Target, the bacterial mRNA interferase RelE from Pseudomonadota: MTIYSLDIPEVVRDELYALDYSVAERFVKKLRKILHNPHVPKNKLRGLPNCYKIKLRDDGIRGVYQVHDQEITVLLIAVCKRDKSAVYETAKDRL

Starting nanobody: QVQLVESGGGLVQAGGSLRLSCAASGIDFGNYFAGWYRQAPGKERELVAGISSIGGTQYYADSVKGRFTISRDNAKNTVYLQMNSLKPEDTAVYYCAALVFDSSAQRYWGQGTQVTVSS

The predicted pose of the binder on its target:
Amino acid sequence: MTIYSLDIPEVVRDELYALDYSVAERFVKKLRKILHNPHVPKNKLRGLPNCYKIKLRDDGIRGVYQVHDQEITVLLIAVCKRDKSAVYETAKDRL
Amino acid sequence: QVQLVESGGGLVQAGGSLRLSCAASGIDFGNYFAGWYRQAPGKERELVAGISSIGGTQYYADSVKGRFTISRDNAKNTVYLQMNSLKPEDTAVYYCAALVFDSSAQRYWGQGTQVTVSS
């Protein structure tokens, strides 16, 4: 079983480190699950190649990641605490 | 390699105070969220207090609010838990943790330090 590596651009690192501890803890748990199984068909985004949504529904956190199978890497594209439309538009701008 | 070393645990009378320390190495200040967890015998490990990567915001479990204070010292790369008004139900092994958004998205643990509060 292949475990993917996480690639976090500097701008996304800033978004992540702005989170509260308890939210960050839950997000880390979610990211670890994704690194073990990043292709989640129900979360696949239309119009963005190999991109998937990630959400912490109770915390209002939305994110987008892109899977790079050749590099065995998950690229975290955007994280937003607000409107899911905003995180999708942000991801489009960064791709 | 990230390492966390706790100290400051011990035996204390109810109503007393202890200060736990967690010295971090292998990671720079501002590149991790720090938290204190505790685990009593037969119970699951629970988050007691957490502090943001730069120290701007803190989280406290309801059971410790007003009694415990988490802080961090940039110069020493050390995280503290000041525990006041201790109760027998605070008896547990206390663990320092670091949440790191690195390539593996890991939480790192210290070895734990025992806190025992006698009535």

The site on RelE consists mainly of a helical stretch around R13, L16 and Y17, a short loop at L19 and D20, and a second helical stretch running from Y21 to L35, with a strand at L6 alongside. The nanobody is numbered sequentially, not by an antibody scheme. Its CDR3 sets F101 among RelE L16, Y17, A24, F27, V28 and L31, and pairs the backbone of S103 with that of RelE L6. F33 in CDR1 lies against RelE Y17 to A24, while framework residues Y37 and L47 meet RelE Y21.

All structures and binding changes here are computed predictions, not measurements. Each design is compared with its parent, the best sequence up to that point.

Were the binder to take on R107L, the predicted result would be an improvement in binding. In CDR3, R107 forms a salt bridge with RelE E25, whereas leucine only grazes E25 and Y21. New packing appears elsewhere, with binder L47 and Y59 reaching RelE S22 and binder L99 reaching V28. This suggests that a closer fit along the helix is worth more than the charge pair. R107L is carried forward.

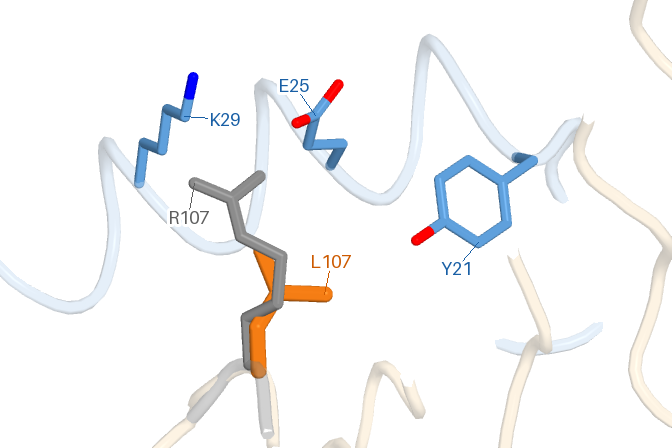
R107L near RelE Y21, E25 and K29, with the old side chain in gray, the new one in orange and target residues in blue. These views use one predicted model apiece and draw its polar contacts as dashes; the text counts only contacts that most of the models share.

Against RelE, N31R makes for an essentially unchanged binder in the model. N31 in CDR1 hydrogen bonds to RelE R13. Arginine instead forms salt bridges with E10 and D14 and packs on Y17, keeping the backbone hydrogen bond there, but it brings its positive charge close to R13. Some packing on RelE S22 and E25 also goes. Gains and costs seem to cancel on this patch of mixed charge, and the parent stays.

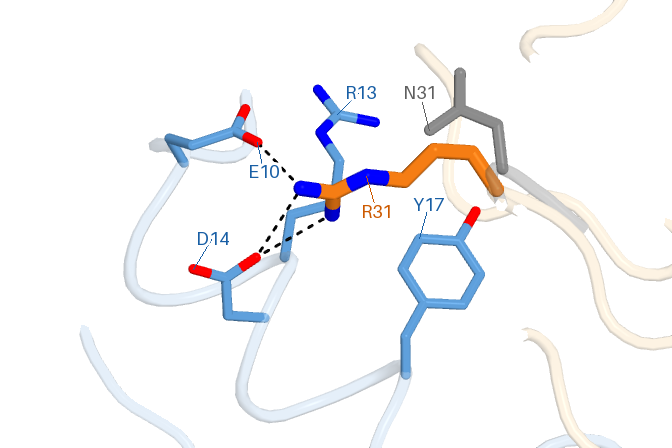
N31R with RelE E10, R13, D14 and Y17.

F33Y is predicted to impair binding. F33 packs on RelE Y17, L19, Y21 and A24. Tyrosine keeps most of this and adds hydrogen bonds to the backbone of L16, Y17 and L19, but binder F101 loses RelE F27 and binder Y59 loses S22. The longer side chain may be holding other parts of the binder away, at a cost the new bonds do not repay.

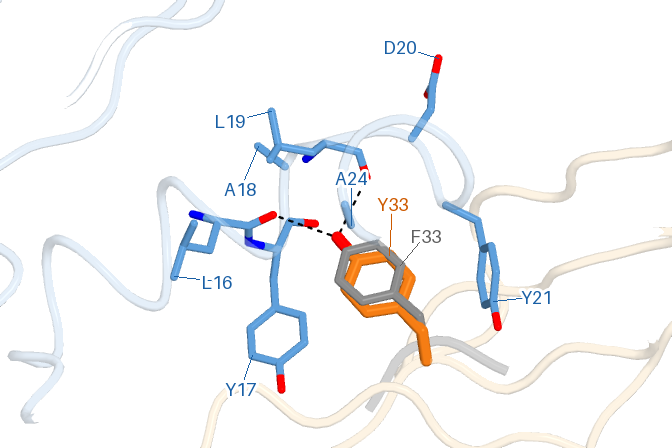
F33Y with RelE L16 through Y21 and A24.

With F101H, the expected result is a large loss of binding. F101 fills the hydrophobic patch between the RelE helices, and its backbone hydrogen bonds to R13 and Y17. The histidine design cannot be placed reliably on the target. A smaller, polar ring is presumably a poor partner for leucine, valine and phenylalanine side chains.

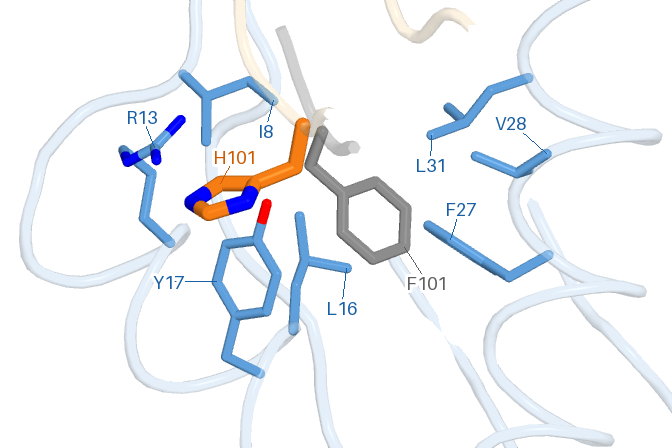
F101H laid onto the parent's pose, with RelE L16, Y17, F27, V28 and L31.

S103W makes for a worse binder by prediction. Serine and tryptophan at this CDR3 position form the same backbone-to-backbone hydrogen bond with RelE L6, and the indole finds nothing new to pack on. The contacts do not explain the drop, though they show that the added bulk gains nothing at this strand.

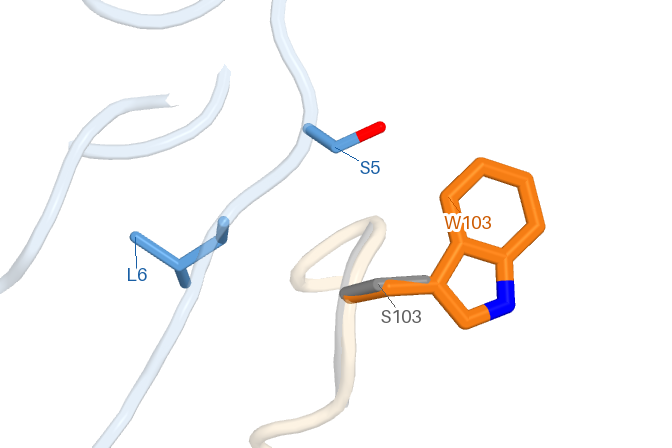
S103W beside RelE S5 and L6.

F33W probably impairs binding severely, according to the model. Phenylalanine fits against RelE Y17, L19, Y21 and A24, but with tryptophan no dependable complex emerges. Taken with F33Y, this suggests that the space beside the RelE loop has no room for a larger side chain.

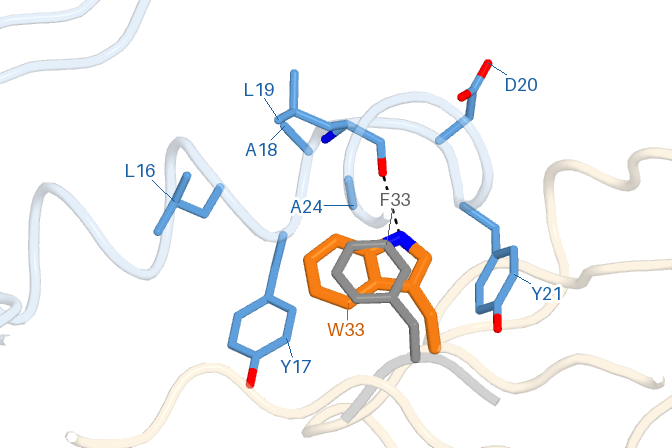
F33W with RelE L16 through Y21 and A24.

Were the binder to take on A105Q, the computed result would be a steep loss of binding. A105 in CDR3 rests its methyl group on RelE L31, and the glutamine design has no settled position on the target. A long, polar side chain is likely hard to accommodate at this close hydrophobic contact.

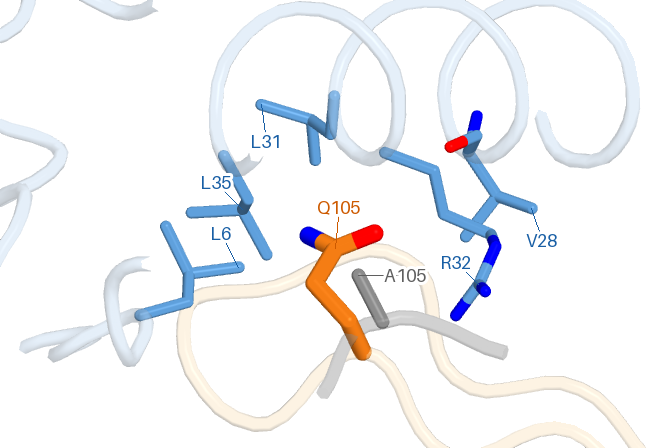
A105Q laid onto the parent's pose, with RelE L6, V28, L31, R32 and L35.

S53D leaves predicted binding about where it was. S53 in CDR2 only brushes RelE Y17. Aspartate packs against that residue but gains no salt bridge or hydrogen bond, so its charge appears to go unused. The parent still carries R107L alone.

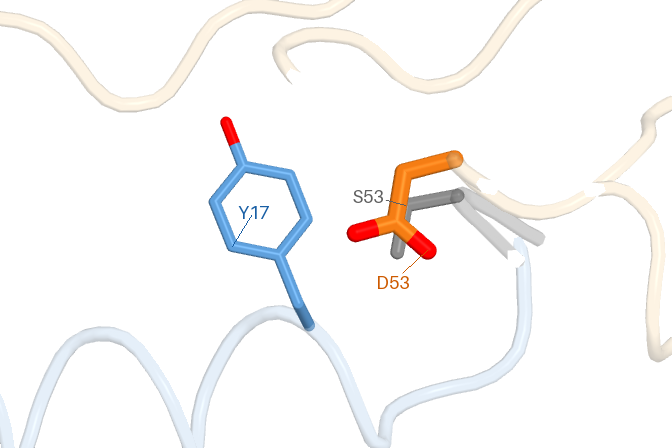
S53D beside RelE Y17.

L99V is expected to improve binding. At the base of CDR3, valine packs on the same RelE residues as leucine, namely Y21, A24, E25 and V28, while binder L47 and Y59 lose their packing on S22. The contacts offer no clear reason for the gain. Possibly the shorter, beta-branched side chain covers this helix face with less crowding. The parent becomes L99V/R107L.

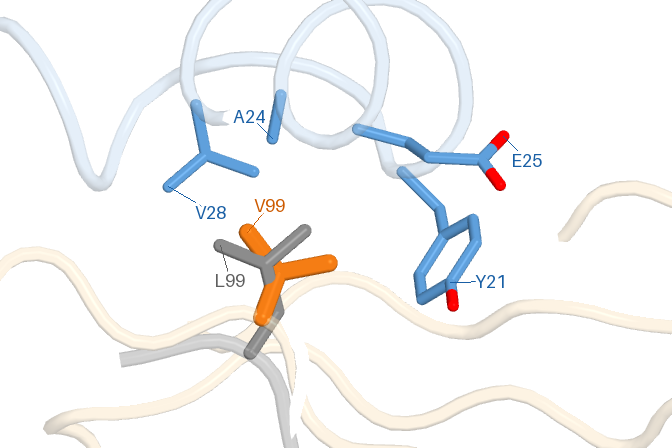
L99V against RelE Y21, A24, E25 and V28.

With F101V, the model predicts a large loss of binding. Valine packs only on RelE I8 and L16, giving up the ring's contacts with Y17, A24, F27, V28 and L31, along with the backbone hydrogen bonds. Binder N33's position, still F33 here, loses RelE L19, and binder V99 loses A24. New hydrogen bonds from binder N31 to R13 and S104 to R32 do not compensate. Valine is hydrophobic but appears too short to span the patch.

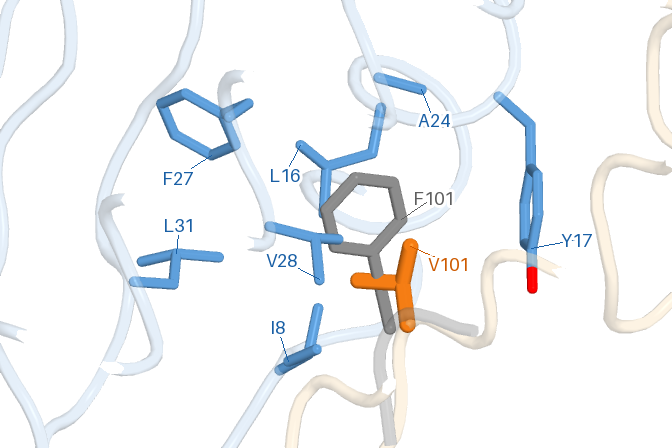
F101V with RelE I8, L16, Y17, A24, F27, V28 and L31.

Against RelE, D102Y makes for a much worse binder in the model. D102 in CDR3 has only glancing contact with RelE L6 and I8, yet tyrosine leaves the binding pose uncertain. So little contact cannot account for the loss. Sitting between F101 and S103, the aspartate may help shape the loop that presents them.

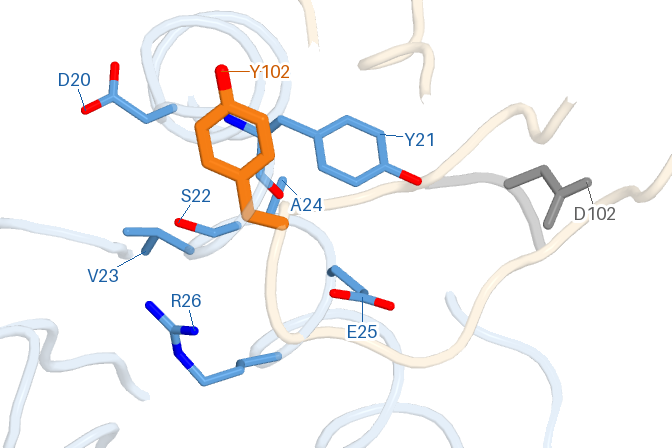
D102Y laid onto the parent's pose, with RelE D20 through R26.

F101Q is predicted to impair binding heavily. The parent's ring reaches from RelE L16 across to L31, whereas the glutamine design yields no trustworthy complex. As with histidine, a polar side chain seems unable to stand in for phenylalanine on this nonpolar surface.

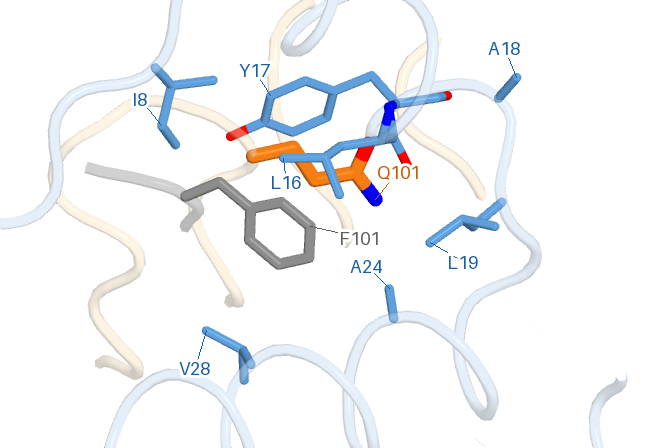
F101Q laid onto the parent's pose, with RelE I8, L16, Y17, A24 and V28.

Were the binder to take on D102G, a loss of binding would be expected. Glycine, like aspartate, hardly meets RelE L6 and I8, and binder Q106 even gains a hydrogen bond to RelE R32. Again the contacts leave the outcome unexplained. That both a bulky residue and a flexible one fare worse is consistent with D102 supporting the CDR3 conformation.

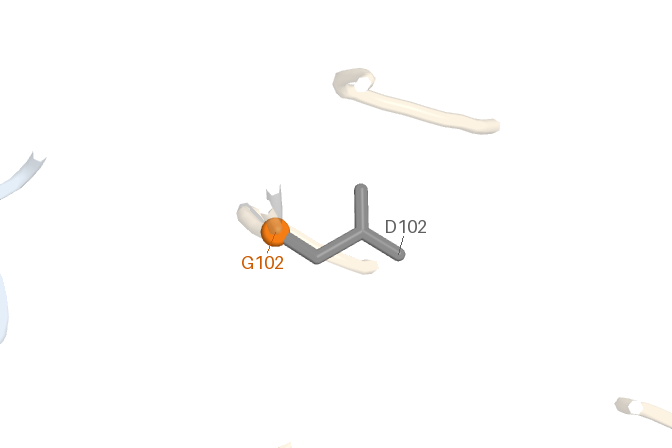
D102G, with no RelE residue close enough to be drawn.

F33N makes for a better binder by prediction. Asparagine keeps the packing on RelE Y17 and Y21, gives up that on L19, D20 and A24, and hydrogen bonds to the L19 backbone. CDR2 now engages, as binder S53 and I54 form backbone-to-backbone hydrogen bonds with Y17 and I54 packs on RelE D14, although binder F101 loses F27. Tyrosine also bonded to the RelE backbone and fared worse, so the likelier advantage is smaller size, which would let CDR2 approach the helix. The parent becomes F33N/L99V/R107L.

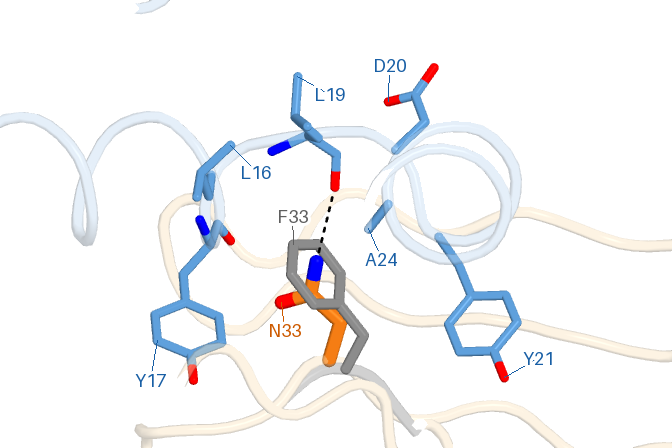
F33N with RelE L16, Y17, L19, D20, Y21 and A24.

Y32W probably makes little difference to modelled binding. Either aromatic residue at this CDR1 position only skims RelE Y17. Neighboring N33 picks up packing on RelE A24 and a hydrogen bond to the L16 backbone, without evident benefit. Position 32 appears peripheral, and the parent keeps its tyrosine.

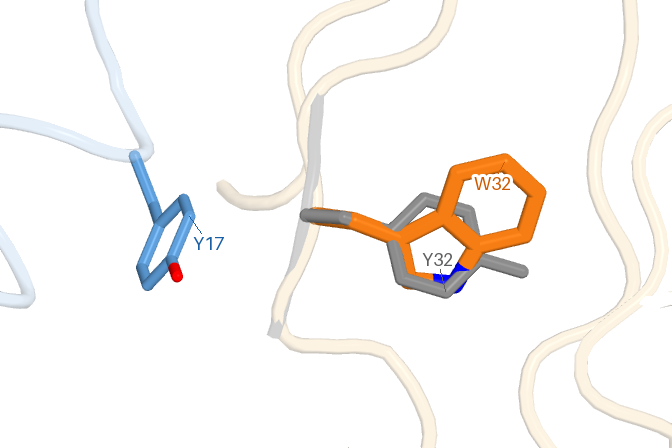
Y32W near RelE Y17.

With F101L, the computed result is a large loss of binding. In this parent F101 packs on RelE L16, Y17, A24, V28 and L31, and the leucine design has no reliable placement. Since leucine and valine fare as poorly as histidine and glutamine, hydrophobicity alone seems insufficient. The patch appears to need the reach and flat face of the phenyl ring as well.

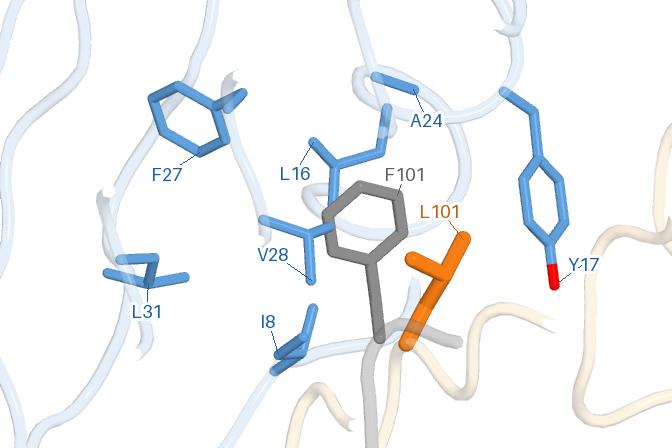
F101L with RelE I8, L16, Y17, A24, F27, V28 and L31.

Against RelE, G50L makes for a far worse predicted binder. G50 in CDR2 lies just within reach of RelE Y21, and leucine here leaves the model without a credible complex. The absence of a side chain probably leaves room for Y21, which binder N33, Y37, L47 and V99 all contact.

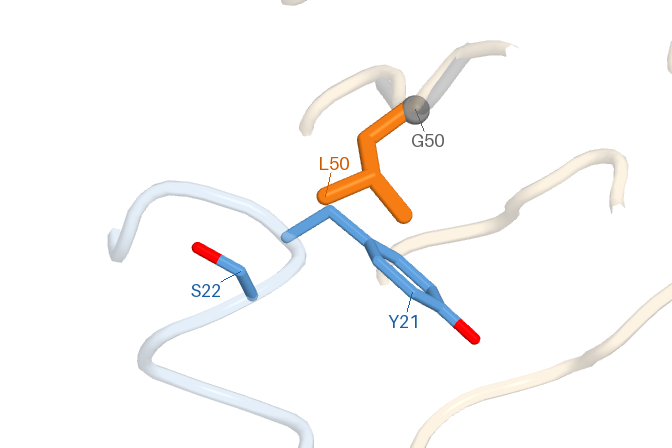
G50L laid onto the parent's pose, with RelE Y21 and S22.

S53P is expected to impair binding. In this parent, S53 both packs on RelE Y17 and hydrogen bonds to it backbone to backbone. Proline keeps only the packing. Binder I54 also loses its hydrogen bond to Y17 and its contact with D14, and binder N33 comes off Y17, though F101 regains RelE F27. Proline has no amide hydrogen and restricts the backbone, which plausibly disrupts the fit of CDR2.

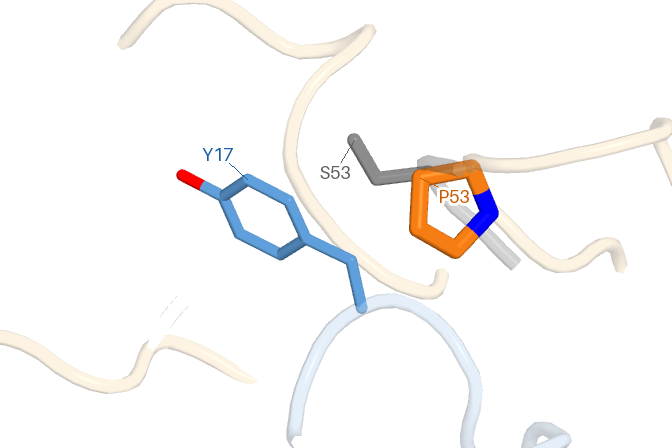
S53P beside RelE Y17.

The best design overall is F33N/L99V/R107L, predicted to bind far better than the starting nanobody and with a confidently modelled interface.

Final nanobody: QVQLVESGGGLVQAGGSLRLSCAASGIDFGNYNAGWYRQAPGKERELVAGISSIGGTQYYADSVKGRFTISRDNAKNTVYLQMNSLKPEDTAVYYCAAVVFDSSAQLYWGQGTQVTVSS

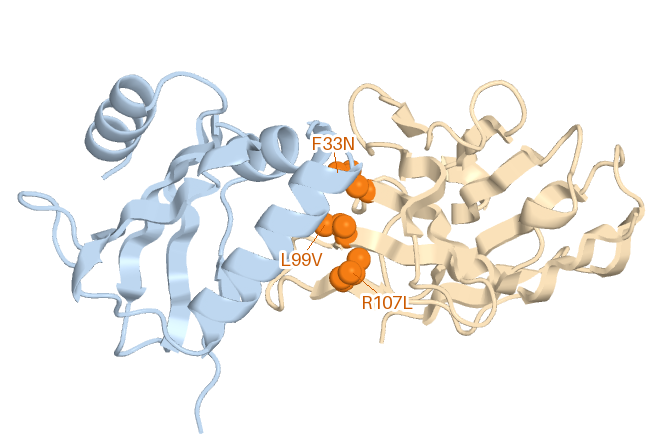
The whole final complex, with RelE in pale blue, the nanobody in pale orange and the side chains changed by F33N/L99V/R107L as orange spheres.

The predictions favor a binder anchored by phenylalanine at 101, in the hydrophobic patch formed by RelE L16, Y17, A24, V28 and L31. Every replacement tried there, polar or aliphatic, carries a large predicted cost. RelE Y17 is a hub for backbone hydrogen bonds from binder N31, S53, I54 and F101, and a small asparagine at binder position 33 appears to let CDR2 make its share. RelE Y21 is held by binder N33, Y37, L47 and V99, with glycine at 50 apparently leaving it space. Along that helix, valine is preferred to leucine at binder position 99, and leucine to arginine at 107.

In CDR3, the predictions favor keeping aspartate at 102, serine at 103, whose backbone pairs with RelE L6, and alanine at 105. They argue against large aromatics at 33 and 103, added bulk at 50 and 105, and proline at 53. New charges at binder positions 31 and 53 bring no predicted gain, and the salt bridge to RelE E25 is dispensable. In these models, RelE mainly rewards one well-placed phenyl ring, compact side chains around it and close backbone contact.